Mutations in an antibody Fv directed at a Panacea domain-containing protein

The surface covered by this antibody Fv combines a helical stretch bearing exposed hydrophobic side chains, a tryptophan on a neighbouring strand and a largely aliphatic loop, with charged residues among them. It belongs to the antitoxin SocA-like Panacea domain-containing protein of Anaerobiospirillum, of which the sequence below may be a single domain.

Target sequence: MREIFFSSSKVLTYIIKRCYLKGYHINQAKAQRLLYCSYGSIMALFDMRLTDERPITWEAGPIFPRALFDHMHHQLNFTDQQNPLEQRMYPPAIIYVINQTVDNFACMPASELNQFLTAPGTPWFIESSQGENLGVIMGDELIRQYFLQNVVNPNAYNGPSMEISISGVNGNSNTWA

Starting Fv: VH: EVKLVESEGGLVQPGSSMKFSCTASGFTFSKYYMAWVRQVPGKGLEWVANINHDGSETDYLDSLKSRFIISRDNAKNILYLQMSSLKSEDTATYYCARNVLPNLFQYWGQGTTLTVSS VL: DIVMTQSQKFMSTSVGDRVSVTCKASQNIYSFLAWYQQKPGQSPKALIYSASRRFSGVPDRFTGSGSGTDFTLTINNVQSEDLAYFCQQYLSSPATFGGGTKLEIK

A model of the two together, with the target as the first chain:
């Protein structure tokens, strides 16, 4: 399986811009939850990691520390013409799933989204031992299984293909769009 | 019970090298950021370095970056600090710490003292 | 770098008292502030994060307050032993600590 990692801060920037464009209310906590939901949905649908950092357990739910601190320090570049998620639009399936995830969850109040992501049986609940253990790297397999069971249905997925074209007959090089 | 135990300290001369280890138990070592923080006598606490869960990302106090190397062995549950070109200003008690955020330290070891003196 | 200042280096108090330890940041750190306790000859123990949240297992006689640049650790029912308290910001690298406040218990 090939892995493609986007900068967590660039994915977060894209999510926040979509929320502004669509008129969804957004704050720092909600942005983190939408990033986590995108991360988990892509893991479940495509068995790949979306971001270059992994989510950790925090007091009110999962966070991506670098993306959070970049947001807090005003380091997110909302005019970046070189953001791969906006300029190149590839892989198309990644953008499609992020957009669907944001549109599906952004209307939820932040408190309800937090409760959904921290309820018993969730990856946060398990990895943090009911909030007793903060700062734990959340396991990708646990996230994948939870999102497969509770958030996405691969059999109902009707978006663009995520197929990676590798020159498998020759095996000369890995290619990625 | 979370335990962090640093290796024995020492007295060394300026220009020397020293390596500290920190043995971790009571938690899943490979799931946490770890850090070194030092306490300079009479001055206070000073962050030294951070390392992420698999060692792929490190961060250092700028003044130490050329001389100090943080590393980890997740198979042995050991955190390391390699220190070179030691100066008298590196005299401190060094603490191993388990992070809850990259810059926030929840559990601390007992500390180990380095003295750099001619 | 963000400078953390604890202007009171020493404070006298008695067992059972309520005491307040103050900390100032050189710039807005929102609520990204922690408090640590240190006994002589021992390592720091984490008490508070996010300015007001206690770590698991920390007694509720420790309360944190403040935001922005001015922060306070309030200690109710002060117990015996000379203890030091340090604030620390974690908004940005490098993490930086206050110089500490030592309680002298009568």

All structures and binding outcomes here are predictions, with no experiment behind them. Residues are numbered sequentially along each chain. Each mutant is built on and compared with the baseline, the best design up to that point.

It is through serine in place of heavy-chain Tyr32 and leucine in place of light-chain Phe32 that the Fv is first modified, and its predicted affinity falls sharply. The tyrosine rests against target Gly135 and Val136, and the phenylalanine against target Phe69 and Met72. The mutant cannot be placed reliably on the target. Lost packing is a plausible cause, though neither mutation is isolated.

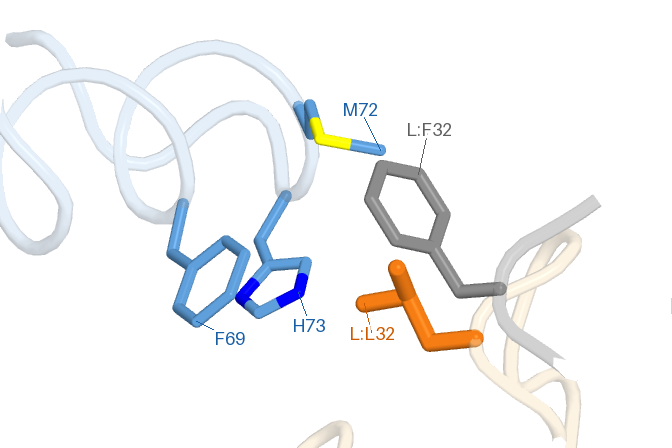
Leucine in place of light-chain Phe32 near target Phe69, Met72 and His73, with the old side chain gray, the new one orange and target residues blue. Only one of the repeated predictions is pictured each time, with dashes for its possible hydrogen bonds; the text follows the consensus of the predictions, so the two can differ.

Relative to the baseline, tyrosines in place of light-chain Phe32 and Leu91 are predicted to favor complex formation strongly. Tyr91 keeps the leucine's packing and backbone hydrogen bond with target His73, and also lies against target Met72 and hydrogen-bonds to its backbone. Tyr32 keeps Met72 but leaves target Phe69, while light-chain Tyr30 and Tyr49 lose target Met72 and Leu134, respectively. The longer, hydroxyl-tipped side chain at 91 may explain the gain, but the result belongs to the pair. Both are carried forward.

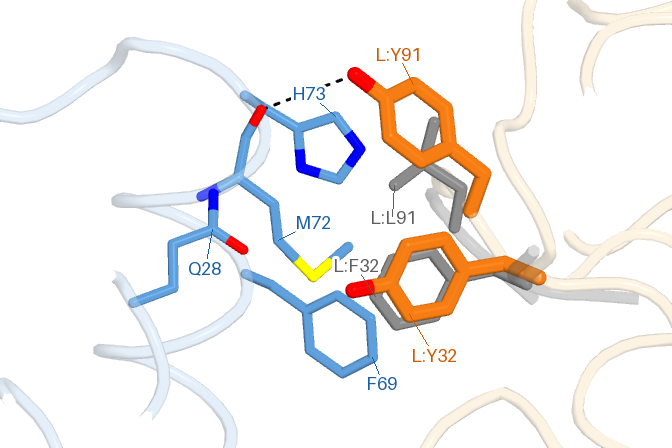
Tyrosines in place of light-chain Leu91 and Phe32, with target Phe69, Met72 and His73.

With glutamine in place of light-chain Tyr90 and leucine in place of light-chain Tyr91, the modelled complex seems far more loosely bound. No dependable binding geometry emerges. Leucine cannot supply the side-chain hydrogen bond to target Met72, and Tyr90, which has no persistent target contact, may support the loop from within. The baseline stands.

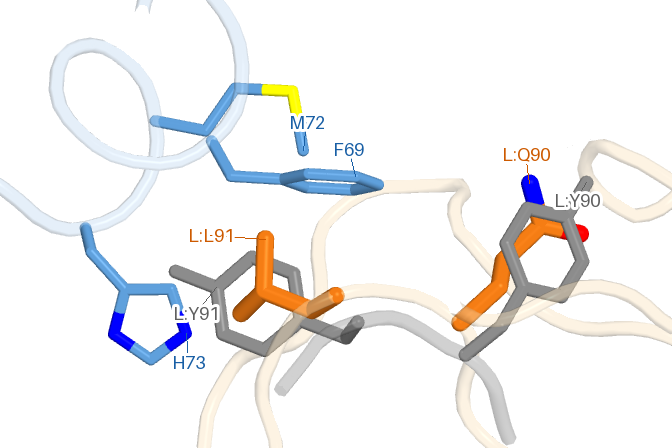
Leucine and glutamine in place of light-chain Tyr91 and Tyr90, with target Phe69, Met72 and His73.

When tyrosine, leucine and glutamine are put in place of heavy-chain Glu57, Val100 and Pro102, and lysine in place of light-chain Arg53, binding is expected to weaken greatly. In the baseline, Glu57 and Arg53 form salt bridges with target Arg66 and Glu59, Val100 meets target Trp58 and Leu134, and Pro102 meets target Pro65. The mutant's placement is uncertain, so the effects on charge pairing and packing cannot be separated. None is kept.

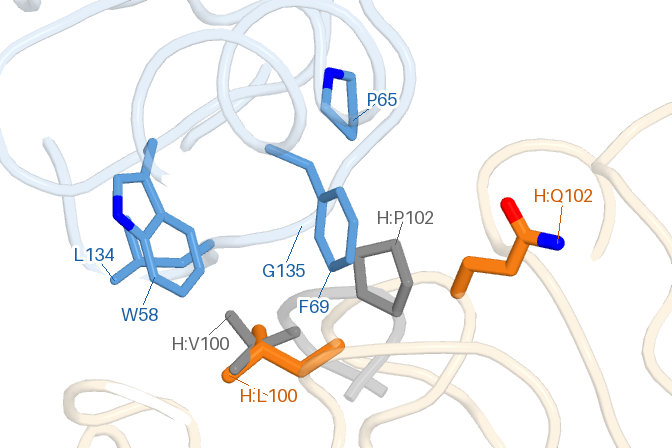
Leucine and glutamine in place of heavy-chain Val100 and Pro102, with target Trp58, Pro65 and Leu134.

The next mutant has aspartate in place of light-chain Ser56; predicted binding is much diminished. Either side chain only grazes target Glu132, so the contacts do not explain the loss, although repulsion between carboxylates may contribute. Serine stays.

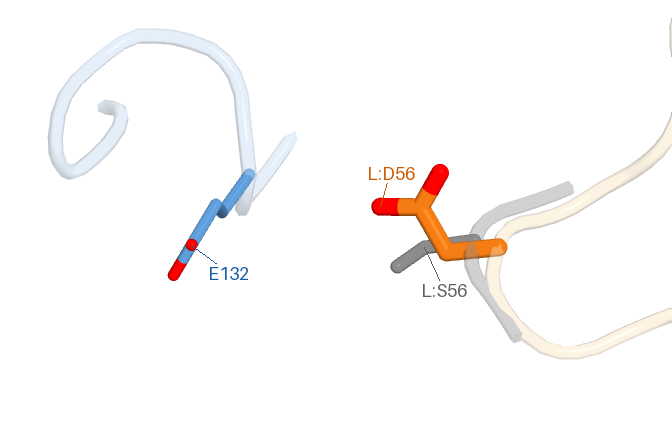
Aspartate in place of light-chain Ser56, with target Glu132.

The Fv is next modified through serine and threonine in place of heavy-chain His53 and Leu104, and methionine and phenylalanine in place of light-chain Tyr32 and Tyr90, and its computed affinity falls steeply. His53 hydrogen-bonds to target Arg54 and packs against it and target Ile137. Leu104 skims target Trp58, Tyr32 covers target Met72, and Tyr90 makes no lasting contact. Without a trustworthy structure of the mutant complex, the cause remains open. The set is discarded.

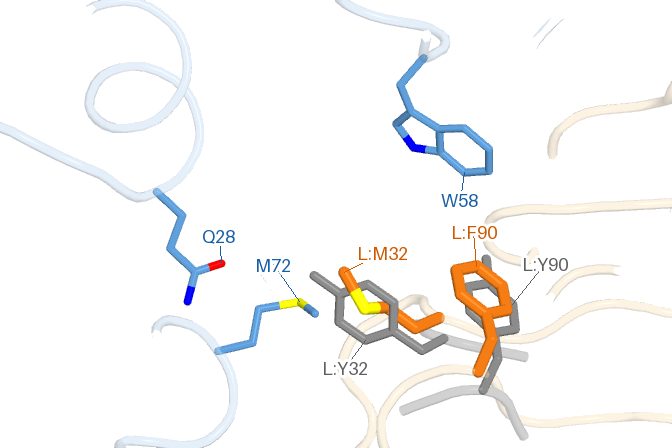
Methionine and phenylalanine in place of light-chain Tyr32 and Tyr90, with target Gln28, Trp58 and Met72.

Relative to the baseline, tyrosine in place of light-chain Ser93 is predicted to favor complex formation. The serine makes no consistent contact, whereas the tyrosine reaches target Phe69, probably burying exposed aromatic surface on the helix. Tyr93 joins the baseline.

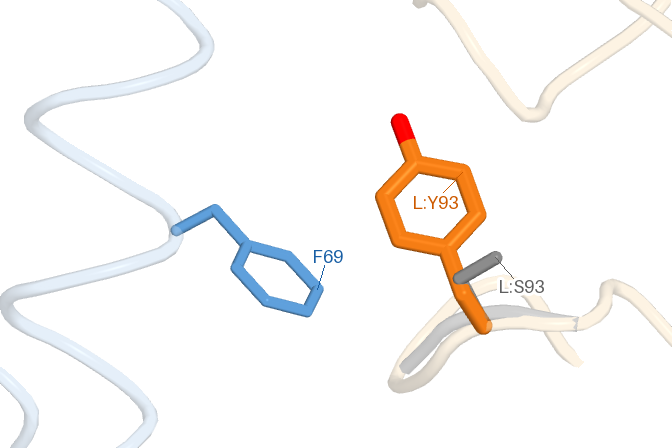
Tyrosine in place of light-chain Ser93, with target Phe69.

With arginine in place of heavy-chain Tyr33 and glutamate in place of light-chain Ser92, the modelled complex seems more loosely bound. Tyr33 brushes target Glu53, Ile56, Pro65 and Ile137, while arginine finds no stable partner. Glu92 packs against target His73, where serine only skirts His73 and Phe69. That added packing may fail to offset the loss of a ring over a mostly nonpolar patch. Neither mutation is retained.

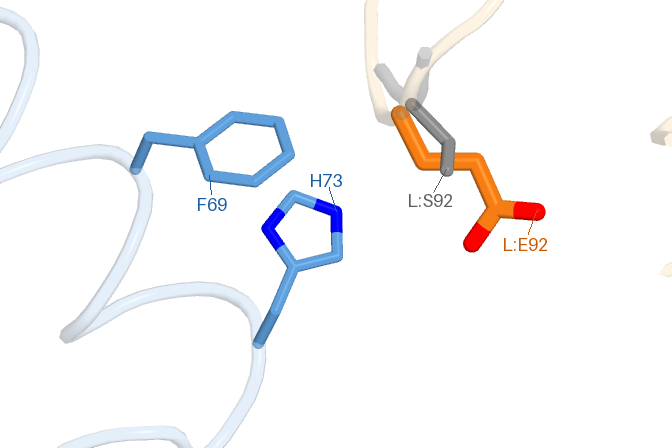
Glutamate in place of light-chain Ser92, with target Phe69 and His73.

When phenylalanine, aspartate, glutamine and serine are put in place of heavy-chain Tyr32, His53, Asp54 and Glu57, respectively, binding is expected to strengthen. Phe32 preserves the packing against target Gly135 and Val136. Asp53 still touches target Ile137 and turns the histidine's packing against target Arg54 into a salt bridge, while Gln54 newly brushes that arginine. Ser57 gives up the salt bridge to target Arg66, but heavy-chain Asp59 takes it over. Heavy-chain Tyr33 also settles against target Ile137, and light-chain Tyr49 against target Glu59. Better-placed negative charge may underlie the gain, and all four mutations go forward together.

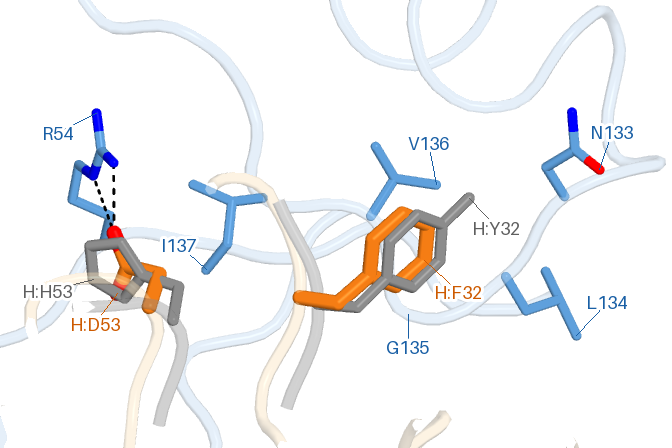
Phenylalanine and aspartate in place of heavy-chain Tyr32 and His53, with target Arg54, Gly135, Val136 and Ile137.

Another mutant has isoleucine in place of light-chain Tyr32; predicted binding is about the same. Both side chains lie against target Met72, which suggests that this contact does not require a ring. The baseline keeps tyrosine.

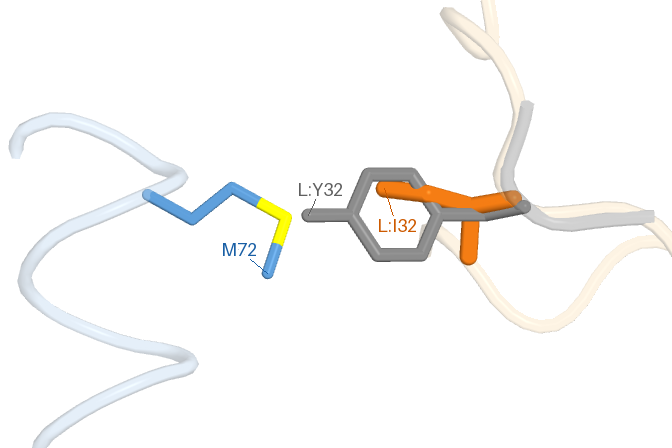
Isoleucine in place of light-chain Tyr32, with target Met72.

It is through glycine and isoleucine in place of heavy-chain Asp53 and Pro102 that the Fv is then modified, and its predicted affinity drops markedly. No reliable bound arrangement is found. Glycine has no side chain to pair with target Arg54 or touch target Ile137, and replacing the proline beside target Pro65 may alter the shape of its loop. Both mutations are dropped.

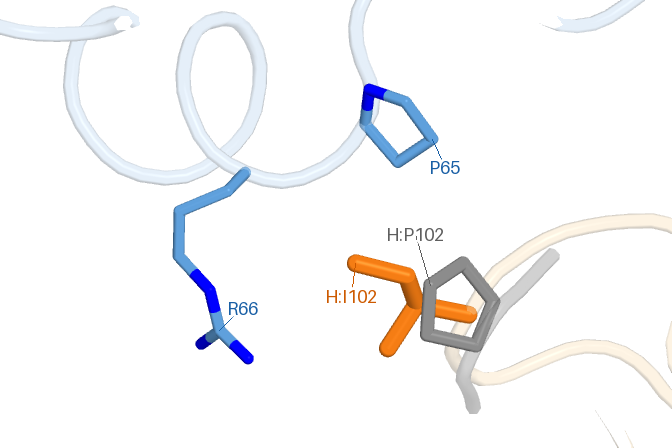
Isoleucine in place of heavy-chain Pro102, with target Pro65 and Arg66.

Relative to the baseline, alanine in place of heavy-chain Tyr33 and phenylalanine in place of light-chain Tyr32 are predicted to disfavor complex formation strongly. How the mutant would sit is unclear. Phenylalanine, like tyrosine, can cover target Met72, as it does in the starting Fv, so suspicion falls mainly on removing the Tyr33 ring from target Ile137. The baseline is unchanged.

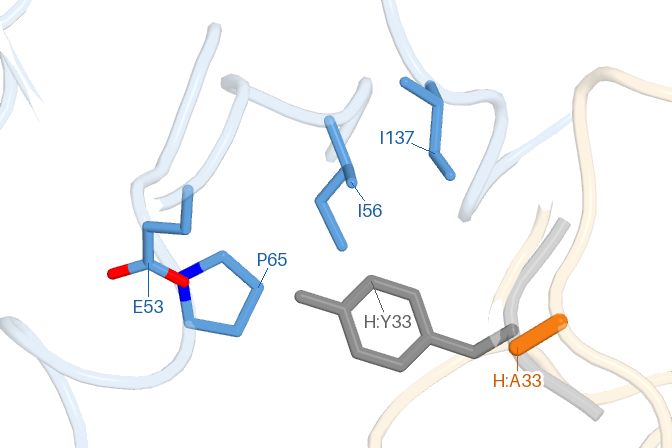
Alanine in place of heavy-chain Tyr33, with target Glu53, Ile56, Pro65 and Ile137.

With tryptophan in place of heavy-chain Val100, the modelled complex seems much more loosely bound. Like valine, tryptophan meets target Trp58 and Leu134, and it adds a hydrogen bond to the Leu134 backbone. However, light-chain Tyr49, which touches Leu134 in the current baseline, loses that contact. The bulky indole may crowd the site at a cost the hydrogen bond cannot repay. Valine stays.

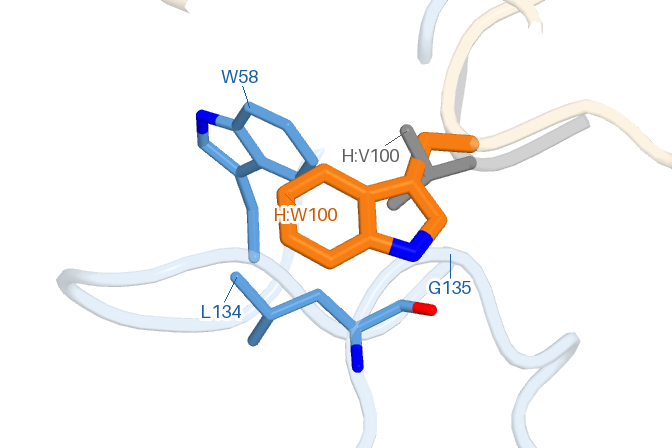
Tryptophan in place of heavy-chain Val100, with target Trp58, Leu134 and Gly135.

When tyrosine is put in place of heavy-chain Asp53 and arginine in place of light-chain Tyr49, binding is expected to weaken greatly. Tyr53 touches target Arg54 and Ile137 but cannot form the aspartate's salt bridge. Arg49 keeps the packing against target Trp58, Glu59 and Leu134, and exchanges a hydrogen bond to Glu59 for a salt bridge. Light-chain Ser50 gains a hydrogen bond to Glu59, while heavy-chain Asp59 loses target Arg66. The broken heavy-chain ion pairs may outweigh these additions. Neither mutation is adopted.

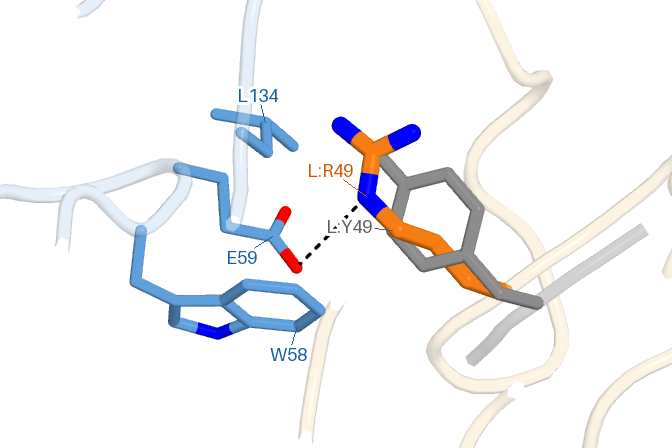
Arginine in place of light-chain Tyr49, with target Trp58, Glu59 and Leu134.

A further mutant has tyrosine and glutamate in place of heavy-chain Asp53 and Asp59, and glutamate and glycine in place of light-chain Tyr91 and Ser92; predicted binding is greatly diminished. Glu59 maintains the salt bridge to target Arg66, and Gly92, like serine, only skims target Phe69 and His73. Tyr53 again packs without the salt bridge to target Arg54, and Glu91 holds target His73 but loses Met72. These losses are the likelier causes, and the baseline stands.

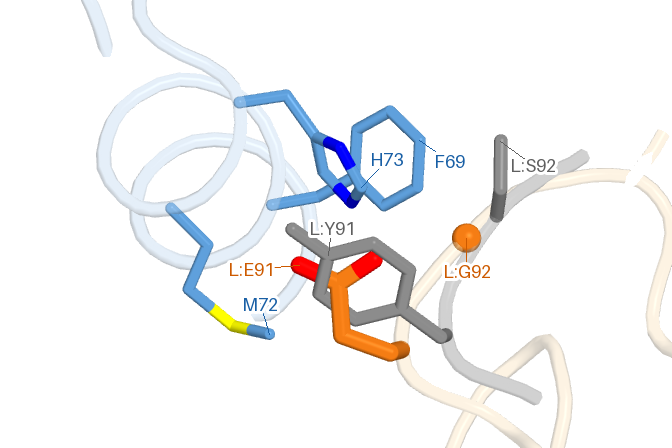
Glutamate and glycine in place of light-chain Tyr91 and Ser92, with target Phe69, Met72 and His73.

The Fv is modified through lysine and serine in place of light-chain Arg53 and Tyr93, and its computed affinity holds roughly steady. Lysine reproduces the arginine's packing and salt bridge with target Glu59. Ser93 leaves target Phe69, and heavy-chain Asp59 loses its salt bridge to target Arg66. The contacts do not explain why this costs so little, given the earlier benefit of Tyr93. The baseline is retained.

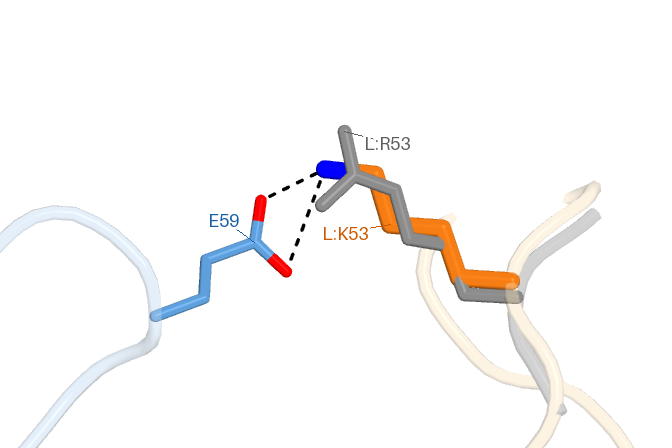
Lysine in place of light-chain Arg53, with target Glu59.

The best design overall carries heavy-chain Phe32, Asp53, Gln54 and Ser57, and light-chain Tyr32, Tyr91 and Tyr93. It is predicted to bind far better than the starting Fv, and its interface is modelled with confidence.

Final Fv: VH: EVKLVESEGGLVQPGSSMKFSCTASGFTFSKFYMAWVRQVPGKGLEWVANINDQGSSTDYLDSLKSRFIISRDNAKNILYLQMSSLKSEDTATYYCARNVLPNLFQYWGQGTTLTVSS VL: DIVMTQSQKFMSTSVGDRVSVTCKASQNIYSYLAWYQQKPGQSPKALIYSASRRFSGVPDRFTGSGSGTDFTLTINNVQSEDLAYFCQQYYSYPATFGGGTKLEIK

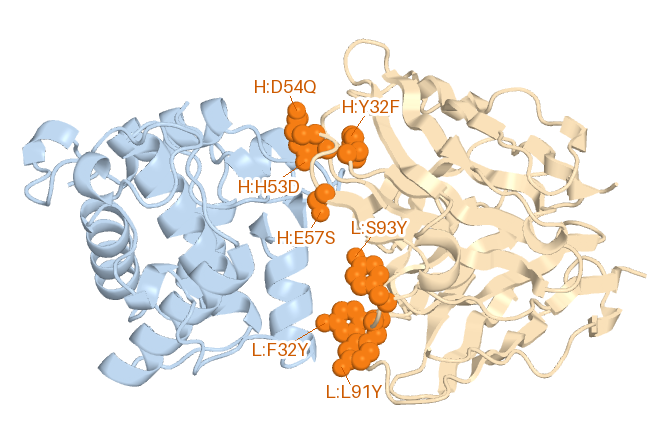
The whole final complex, with the target pale blue, the Fv pale orange and side chains that differ from the start as orange spheres.

Along the target's helical stretch, the predictions favor tyrosine at light-chain 91 against Met72 and His73, with tyrosine or isoleucine at light-chain 32. Tyrosine at light-chain 93 helps against target Phe69, though it appears dispensable alongside light-chain Lys53. Around target Trp58, Pro65 and Leu134, the favored design keeps the nonpolar heavy-chain Val100, Leu101 and Pro102, together with light-chain Tyr49. The target loop from Gly135 to Ile137 is met by aromatic rings at heavy-chain 32 and 33 and a backbone hydrogen bond from heavy-chain Lys31.

The predictions also favor complementary charges: heavy-chain Lys31, Asp53 and Asp59 opposite target Glu127, Arg54 and Arg66, and arginine or lysine at light-chain 53 opposite target Glu59. They disfavor tryptophan at heavy-chain 100 and aspartate at light-chain 56. On the less direct evidence of combined mutations, they also argue against removing the rings at heavy-chain 32 and 33 or light-chain 91, and against replacing heavy-chain Asp53 or Pro102.